Researcher: A phenylalanine in the target's tail marks this site, beside a strand and several arginines and lysines. The target is a DUF3887 domain-containing protein from Gilvimarinus: MLRRLTATLLCLLCFHFVQAYEPSPQERQNAQATALQYIEHLNAGEYREAYDMHSELLNQRMDYERFAKSQAAFSDNSGKSLSDTLVGANWQLDPAKAPAEGFYVEYEFACEYQNVTPCEQTLVLYSELGERFSVMRHSRSYVNTQTGKRTGRFIAKPGNFSRL

The starting minibinder has 87 residues: MTYDELMDLFDKLMDEYPAGIMFLPAPIKEGTFDVEVIFMDDDGSQITVEVKASMTKDQVRAFKKEVKRRAEAKGIDFDDSAMPILN

The predicted pose of the binder on its target:
Amino acid sequence: MLRRLTATLLCLLCFHFVQAYEPSPQERQNAQATALQYIEHLNAGEYREAYDMHSELLNQRMDYERFAKSQAAFSDNSGKSLSDTLVGANWQLDPAKAPAEGFYVEYEFACEYQNVTPCEQTLVLYSELGERFSVMRHSRSYVNTQTGKRTGRFIAKPGNFSRL
Amino acid sequence: MTYDELMDLFDKLMDEYPAGIMFLPAPIKEGTFDVEVIFMDDDGSQITVEVKASMTKDQVRAFKKEVKRRAEAKGIDFDDSAMPILN
């Protein structure tokens, strides 16, 4: 009994140190509307409109020409969008390792295209005040069924980087 | 993963995704950075490696120089135009 209670308490303490945030209904609606609109623009080939939904920080790293070329190449190879299904949202307020204070939400979508299935899309949205959200990051994970080539994102945590 | 293992991974990704590389530093705290390295192919496929190593400016410059050297040796376009103050 004591060991089970101790393990349960440790799990609860871990949750207390994770900055999970419960958004207001309006914050949730504002962010979700932005995420869906962004995906709709991409699916419709409206790349200027999608680019204009990016945060300034994202657009300083990725100019329009490169963004549009990359999205058009994906569209040409993946074919018609068949579905986008929201499967998860993770909210944070003022996360410790974020570029700015404010509201962050990471959305996960299951996606399907004529030549790409299964597919996952991740969107990270940011808002200073929870009213107007911008896209801070967008990525897809899939295997191209025609080429066998993978698209994805993963994390590398090198343990001894100081020896560069 | 070690630095040498990361470089082995990057060499493999360069062989598989030879159309270009984007090197994208991301500030995380005063004077420290993580780096995204994007390996691209002509069919729109791409692999993003998020290198979470909390690097100083000098470490980012050294890391970029080595990735650029490897990419150029393979004839791969290397884009380091993001954050030119780190060049």

Modeller: Every structure and outcome here is computed, with nothing measured in a lab. Each round mutates the incumbent, the best binder so far, and is judged against it.

Researcher: Do isoleucine in place of Val51 and glutamate in place of Lys52 make the binder stickier?

Modeller: Yes, it is predicted stickier and becomes the incumbent. Glu52 keeps the backbone pairing with target Ala156 and adds a salt bridge to target Lys157, where lysine may be repelled. Ile51 loses contact with target Phe161. Neither mutation is tested alone.

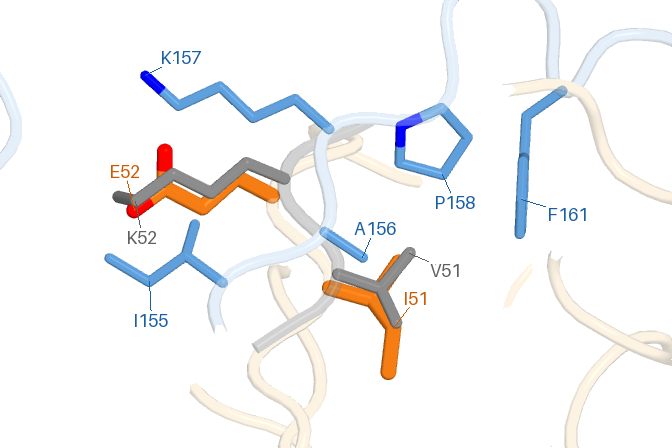
Positions 51 and 52 by target Lys157 and Phe161, with old side chains gray, new ones orange and target residues blue. Here and below, any dashes link polar atoms that lie close in one sampled model; some don't hold up in repeat predictions, and the text doesn't count them.

Researcher: Would I regret ordering threonine in place of Leu6 and alanine in place of Glu52?

Modeller: Not really; predicted binding is unchanged, so the incumbent stays. Thr6 still meets target Phe161. Ala52 keeps only its backbone pairing, suggesting the salt bridge is dispensable.

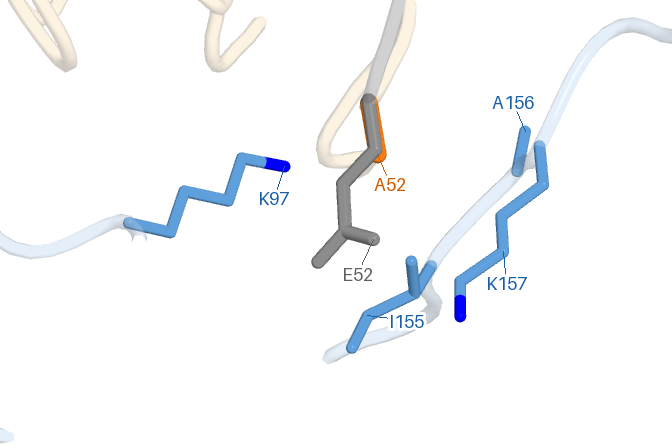
Alanine in place of Glu52, by target Ile155 and Lys157.

Researcher: Should glutamate in place of Asp4, valine in place of Ile28 and methionine in place of Ser54 raise affinity?

Modeller: No change is expected. Val28 settles against target Lys97, but neither Glu4 nor Met54 makes lasting contact.

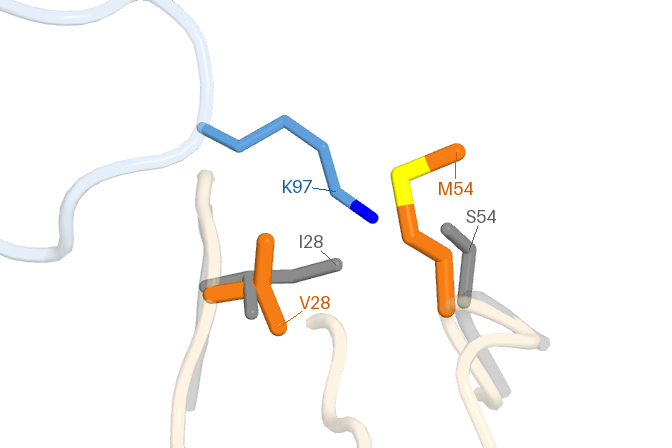
Valine in place of Ile28 and methionine in place of Ser54, by target Lys97.

Researcher: Is it stickier with aspartate in place of Glu36 and methionine in place of Lys64?

Modeller: Yes, in the prediction, and both carry forward. The shorter acid keeps its bridge to target Arg61 and trades target Arg153 for Arg137, which binder Glu50 now also engages. Position 64 makes no stable contact either way, so this charge network is the likelier cause.

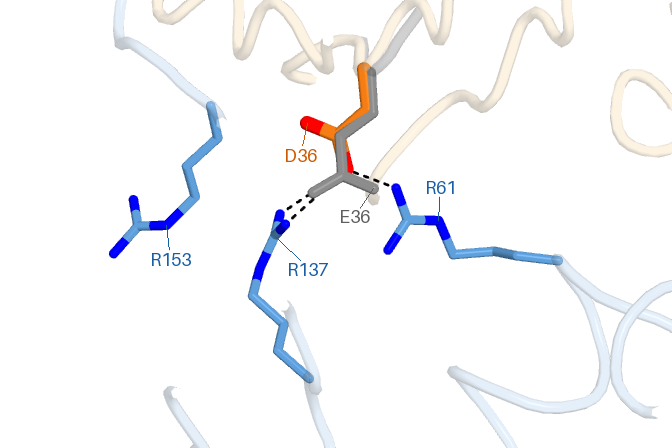
Aspartate in place of Glu36, among target Arg61, Arg137 and Arg153.

Researcher: Would I regret valine in place of Ala26 and alanine in place of Asp41?

Modeller: Probably; predicted binding worsens. Val26, like alanine, only grazes target Arg61. Ala41 touches target Lys149 but loses the salt bridge, a plausible cost.

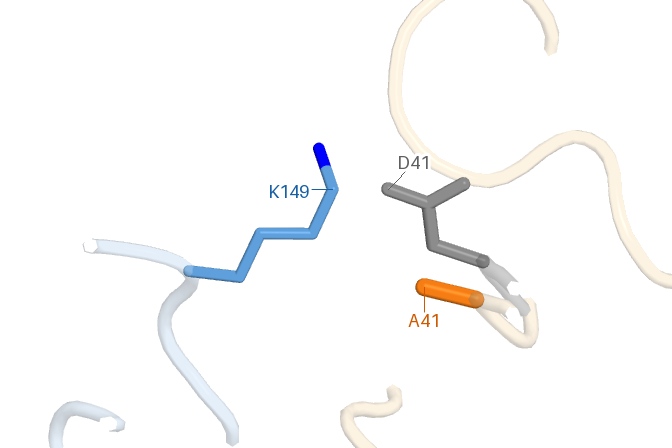
Alanine in place of Asp41, by target Lys149.

Researcher: Is higher affinity expected from tyrosine in place of Leu9 and aspartate in place of Glu52?

Modeller: No change is expected. Tyr9 rests on target Phe154 as leucine does, while Asp52 shifts the salt bridge from target Lys157 to Lys97.

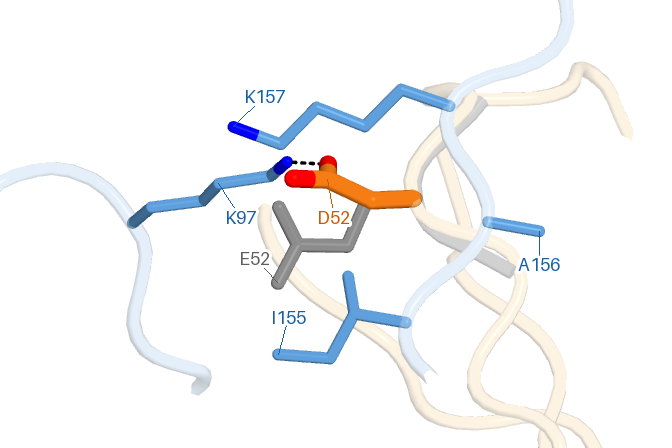
Aspartate in place of Glu52, by target Lys97 and Lys157.

Researcher: Do tyrosine in place of Leu6 and isoleucine in place of Asp36 make it stickier?

Modeller: No, it is modelled as far less sticky. Tyr6 reaches beyond target Phe161 to Ala156 and Pro158, but Ile36 forfeits the bridges to target Arg61 and Arg137. A hydrocarbon probably suits those charges poorly, though tyrosine may share the blame.

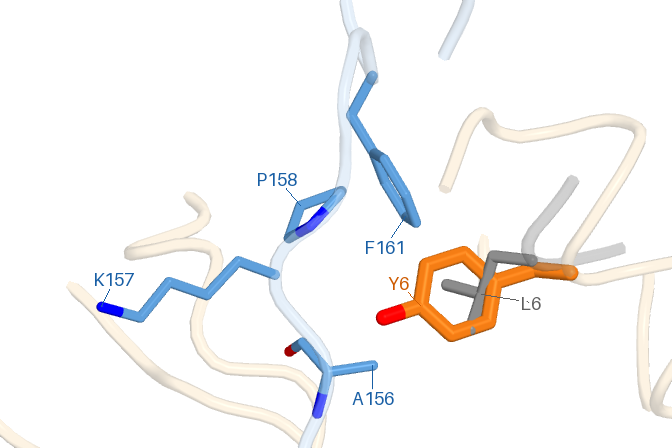
Tyrosine in place of Leu6, by target Pro158 and Phe161.

Researcher: Are leucine in place of Pro25 and arginine in place of Glu50 an order I'd regret?

Modeller: Probably; computed binding is much worse. Arg50 loses the bridges to target Arg137 and Arg153 and puts positive charge beside the latter, suggesting repulsion. Leu25 also loses a backbone hydrogen bond to target Arg61.

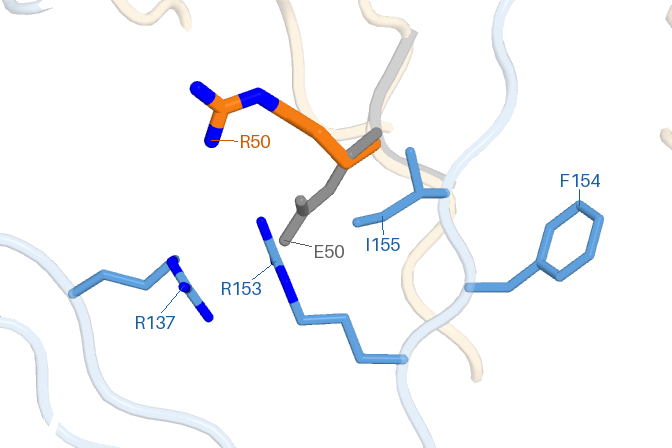
Arginine in place of Glu50, by target Arg137 and Arg153.

Researcher: Should leucine in place of Tyr3 and isoleucine in place of Ala53 increase affinity?

Modeller: No; a large decrease is expected. Leu3 retains contact with target Phe161 and Leu164, but Ile53 only skims target Pro158 and Phe161, where alanine nestles. The branched side chain may not fit, though losing the aromatic ring could also matter.

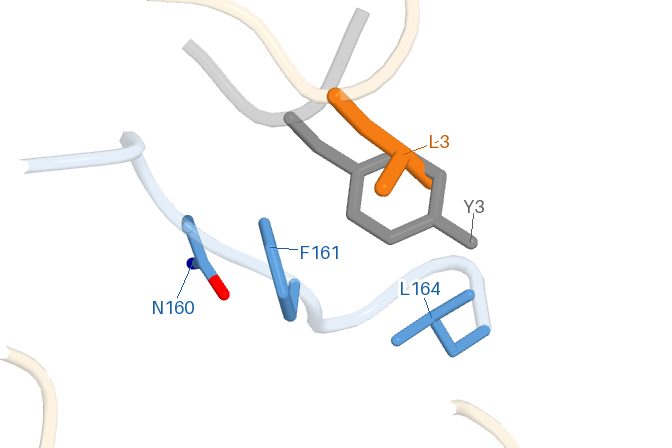
Leucine in place of Tyr3, by target Phe161 and Leu164.

Researcher: Is it stickier with serine in place of Asp36 and isoleucine in place of Thr48?

Modeller: No, less sticky, as modelled. Ile48 preserves threonine's contacts along the target strand. Ser36 offers target Arg61 just a hydrogen bond, and both it and binder Glu50 are left without a bridge to target Arg137, again implicating the charge network.

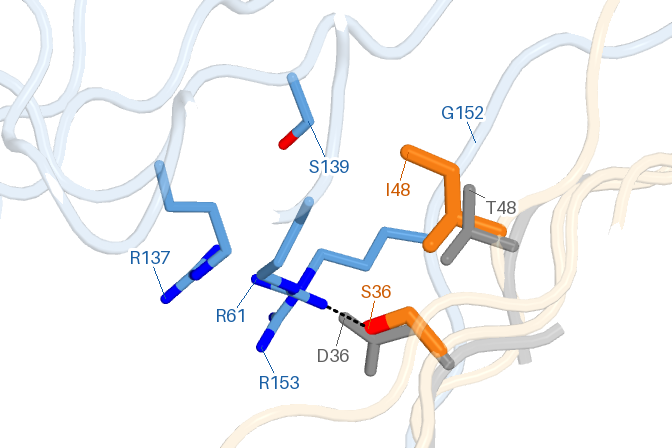
Serine in place of Asp36 and isoleucine in place of Thr48, by target Arg61, Arg137 and Arg153.

Researcher: Would I regret tryptophan in place of Tyr3, glycine in place of Leu24 and tyrosine in place of Ile47?

Modeller: Probably; predicted binding falls sharply. Trp3 adds hydrogen bonds to the target's tail, but Gly24 gives up leucine's packing against target Arg61, and Tyr47 shifts from target Arg150 and Thr151 toward Phe154. Their effects cannot be separated.

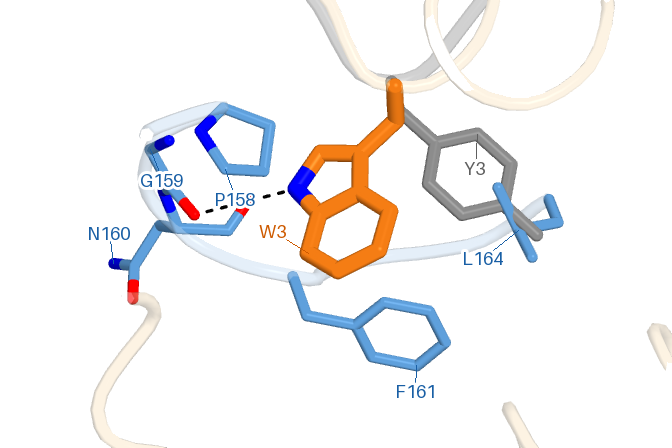
Tryptophan in place of Tyr3, by target Gly159, Asn160 and Phe161.

Researcher: Is affinity expected to rise with glutamate in place of Ala26 and aspartate in place of Met40?

Modeller: No; a decrease is expected. Glu26 bridges to target Arg137 while binder Asp36 switches from it to target Arg153, so the acids may compete. Asp40 loses methionine's faint contact with target Arg66.

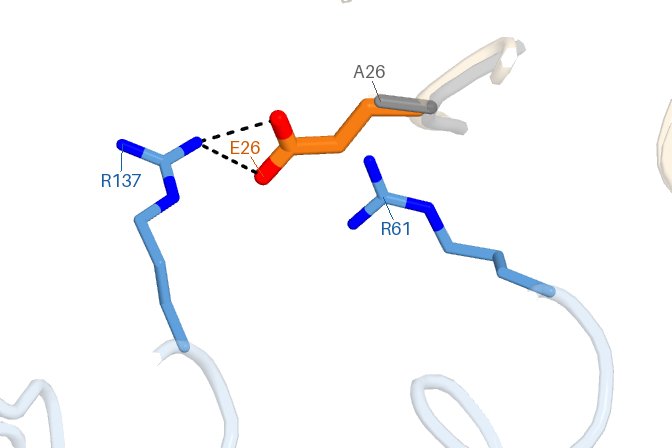
Glutamate in place of Ala26, by target Arg61 and Arg137.

Researcher: Do arginine in place of Lys29 and methionine in place of Asp79 make it stickier?

Modeller: No, it is predicted about equally sticky. Arg29 exchanges contact with target Ala96 for hydrogen bonds to the nearby target backbone. Met79 lies against target Arg66, replacing a salt bridge.

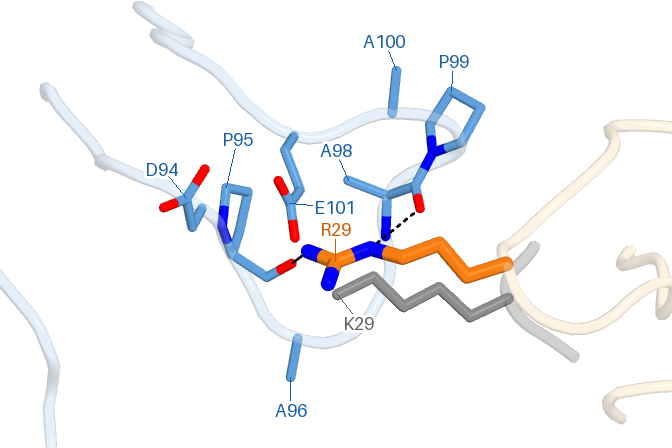
Arginine in place of Lys29, by target Pro95, Ala96 and Ala98.

Researcher: Would I regret methionine in place of Ala26, valine in place of Ile51 and aspartate in place of Ser54?

Modeller: No, predicted binding improves, making this the incumbent. Met26 reaches target Leu57, Arg61 and Pro99, apparently filling space alanine leaves open. Asp54 turns a hydrogen bond with target Lys97 into a salt bridge, and Val51 stays against target Pro158. Any of them may contribute.

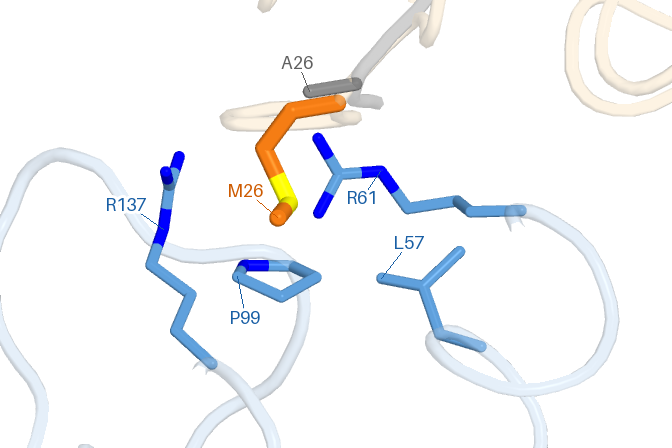
Methionine in place of Ala26, by target Leu57, Arg61 and Pro99.

Researcher: Should glutamate in place of Asp36 and serine in place of Glu50 raise affinity?

Modeller: No change is expected. Ser50 loses its salt bridges but keeps the backbone pairing and hydrogen-bonds to target Arg153. Glu36 bridges target Arg61 and Arg153, perhaps compensating.

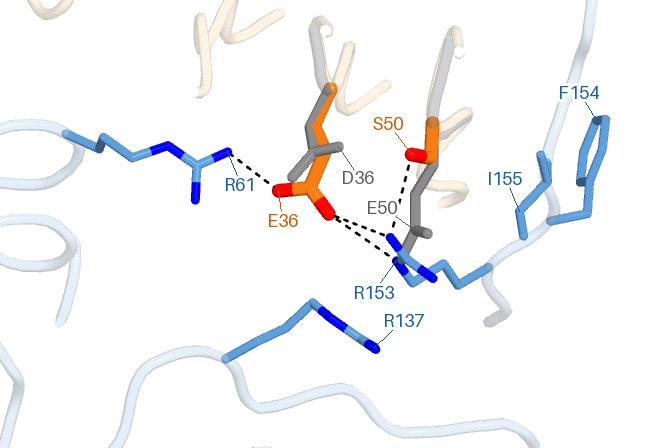
Glutamate in place of Asp36 and serine in place of Glu50, by target Arg61, Arg137 and Arg153.

Researcher: Is it stickier with aspartate in place of Pro27 and tyrosine in place of Glu52?

Modeller: No, about the same in the prediction. Asp27 leaves target Leu57, and Tyr52 lies along target Ile155 and Lys157 without a salt bridge. Binder Asp36 also loses its bridge to target Arg61. The contacts don't explain why these losses are tolerated.

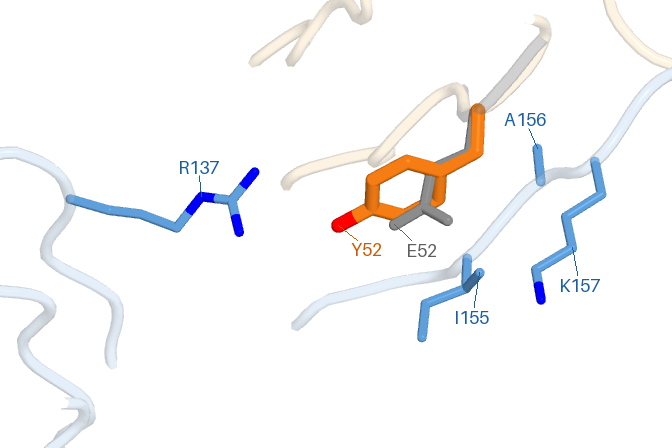
Tyrosine in place of Glu52, by target Ile155 and Lys157.

Researcher: Which design is best overall?

Modeller: The one that differs from the start by Met26, Asp36, Glu52, Asp54 and Met64. It is predicted to bind far better, with a confidently modelled interface: MTYDELMDLFDKLMDEYPAGIMFLPMPIKEGTFDVDVIFMDDDGSQITVEVEADMTKDQVRAFMKEVKRRAEAKGIDFDDSAMPILN

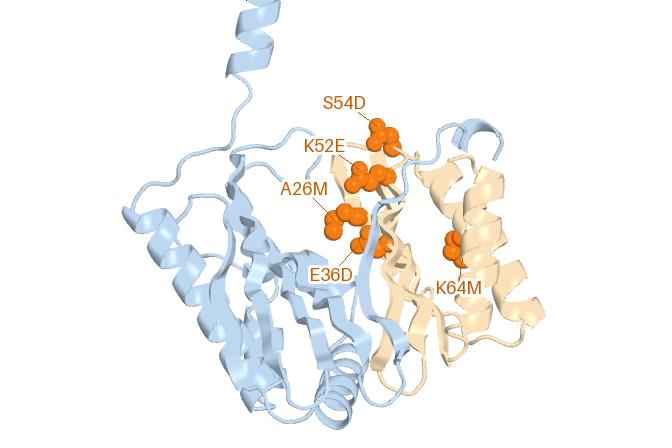
The final complex, target pale blue and binder pale orange, with changed side chains as orange spheres.

Researcher: What does this target want from a binder?

Modeller: The predictions favor a binder strand, positions 46 to 52, pairing its backbone with target Gly152, Phe154 and Ala156. Beside it, the target's arginines favor an acid at binder position 36 and glutamate at 50, though serine there is tolerated alongside Glu36. Aspartates at binder positions 41 and 54 complement target Lys149 and Lys97, while binder position 52 accepts an acid, alanine or tyrosine.

For packing, the favored design sets Tyr3 and a small Ala53 against target Phe161, Leu24 and Met26 against target Arg61, and Ile47 along the target strand. The predictions disfavor arginine at binder position 50, losing the acid at 36 or 41, bulk at 53, glycine at 24 and glutamate at 26. Each warning is an inference, because those mutations all arrive with others.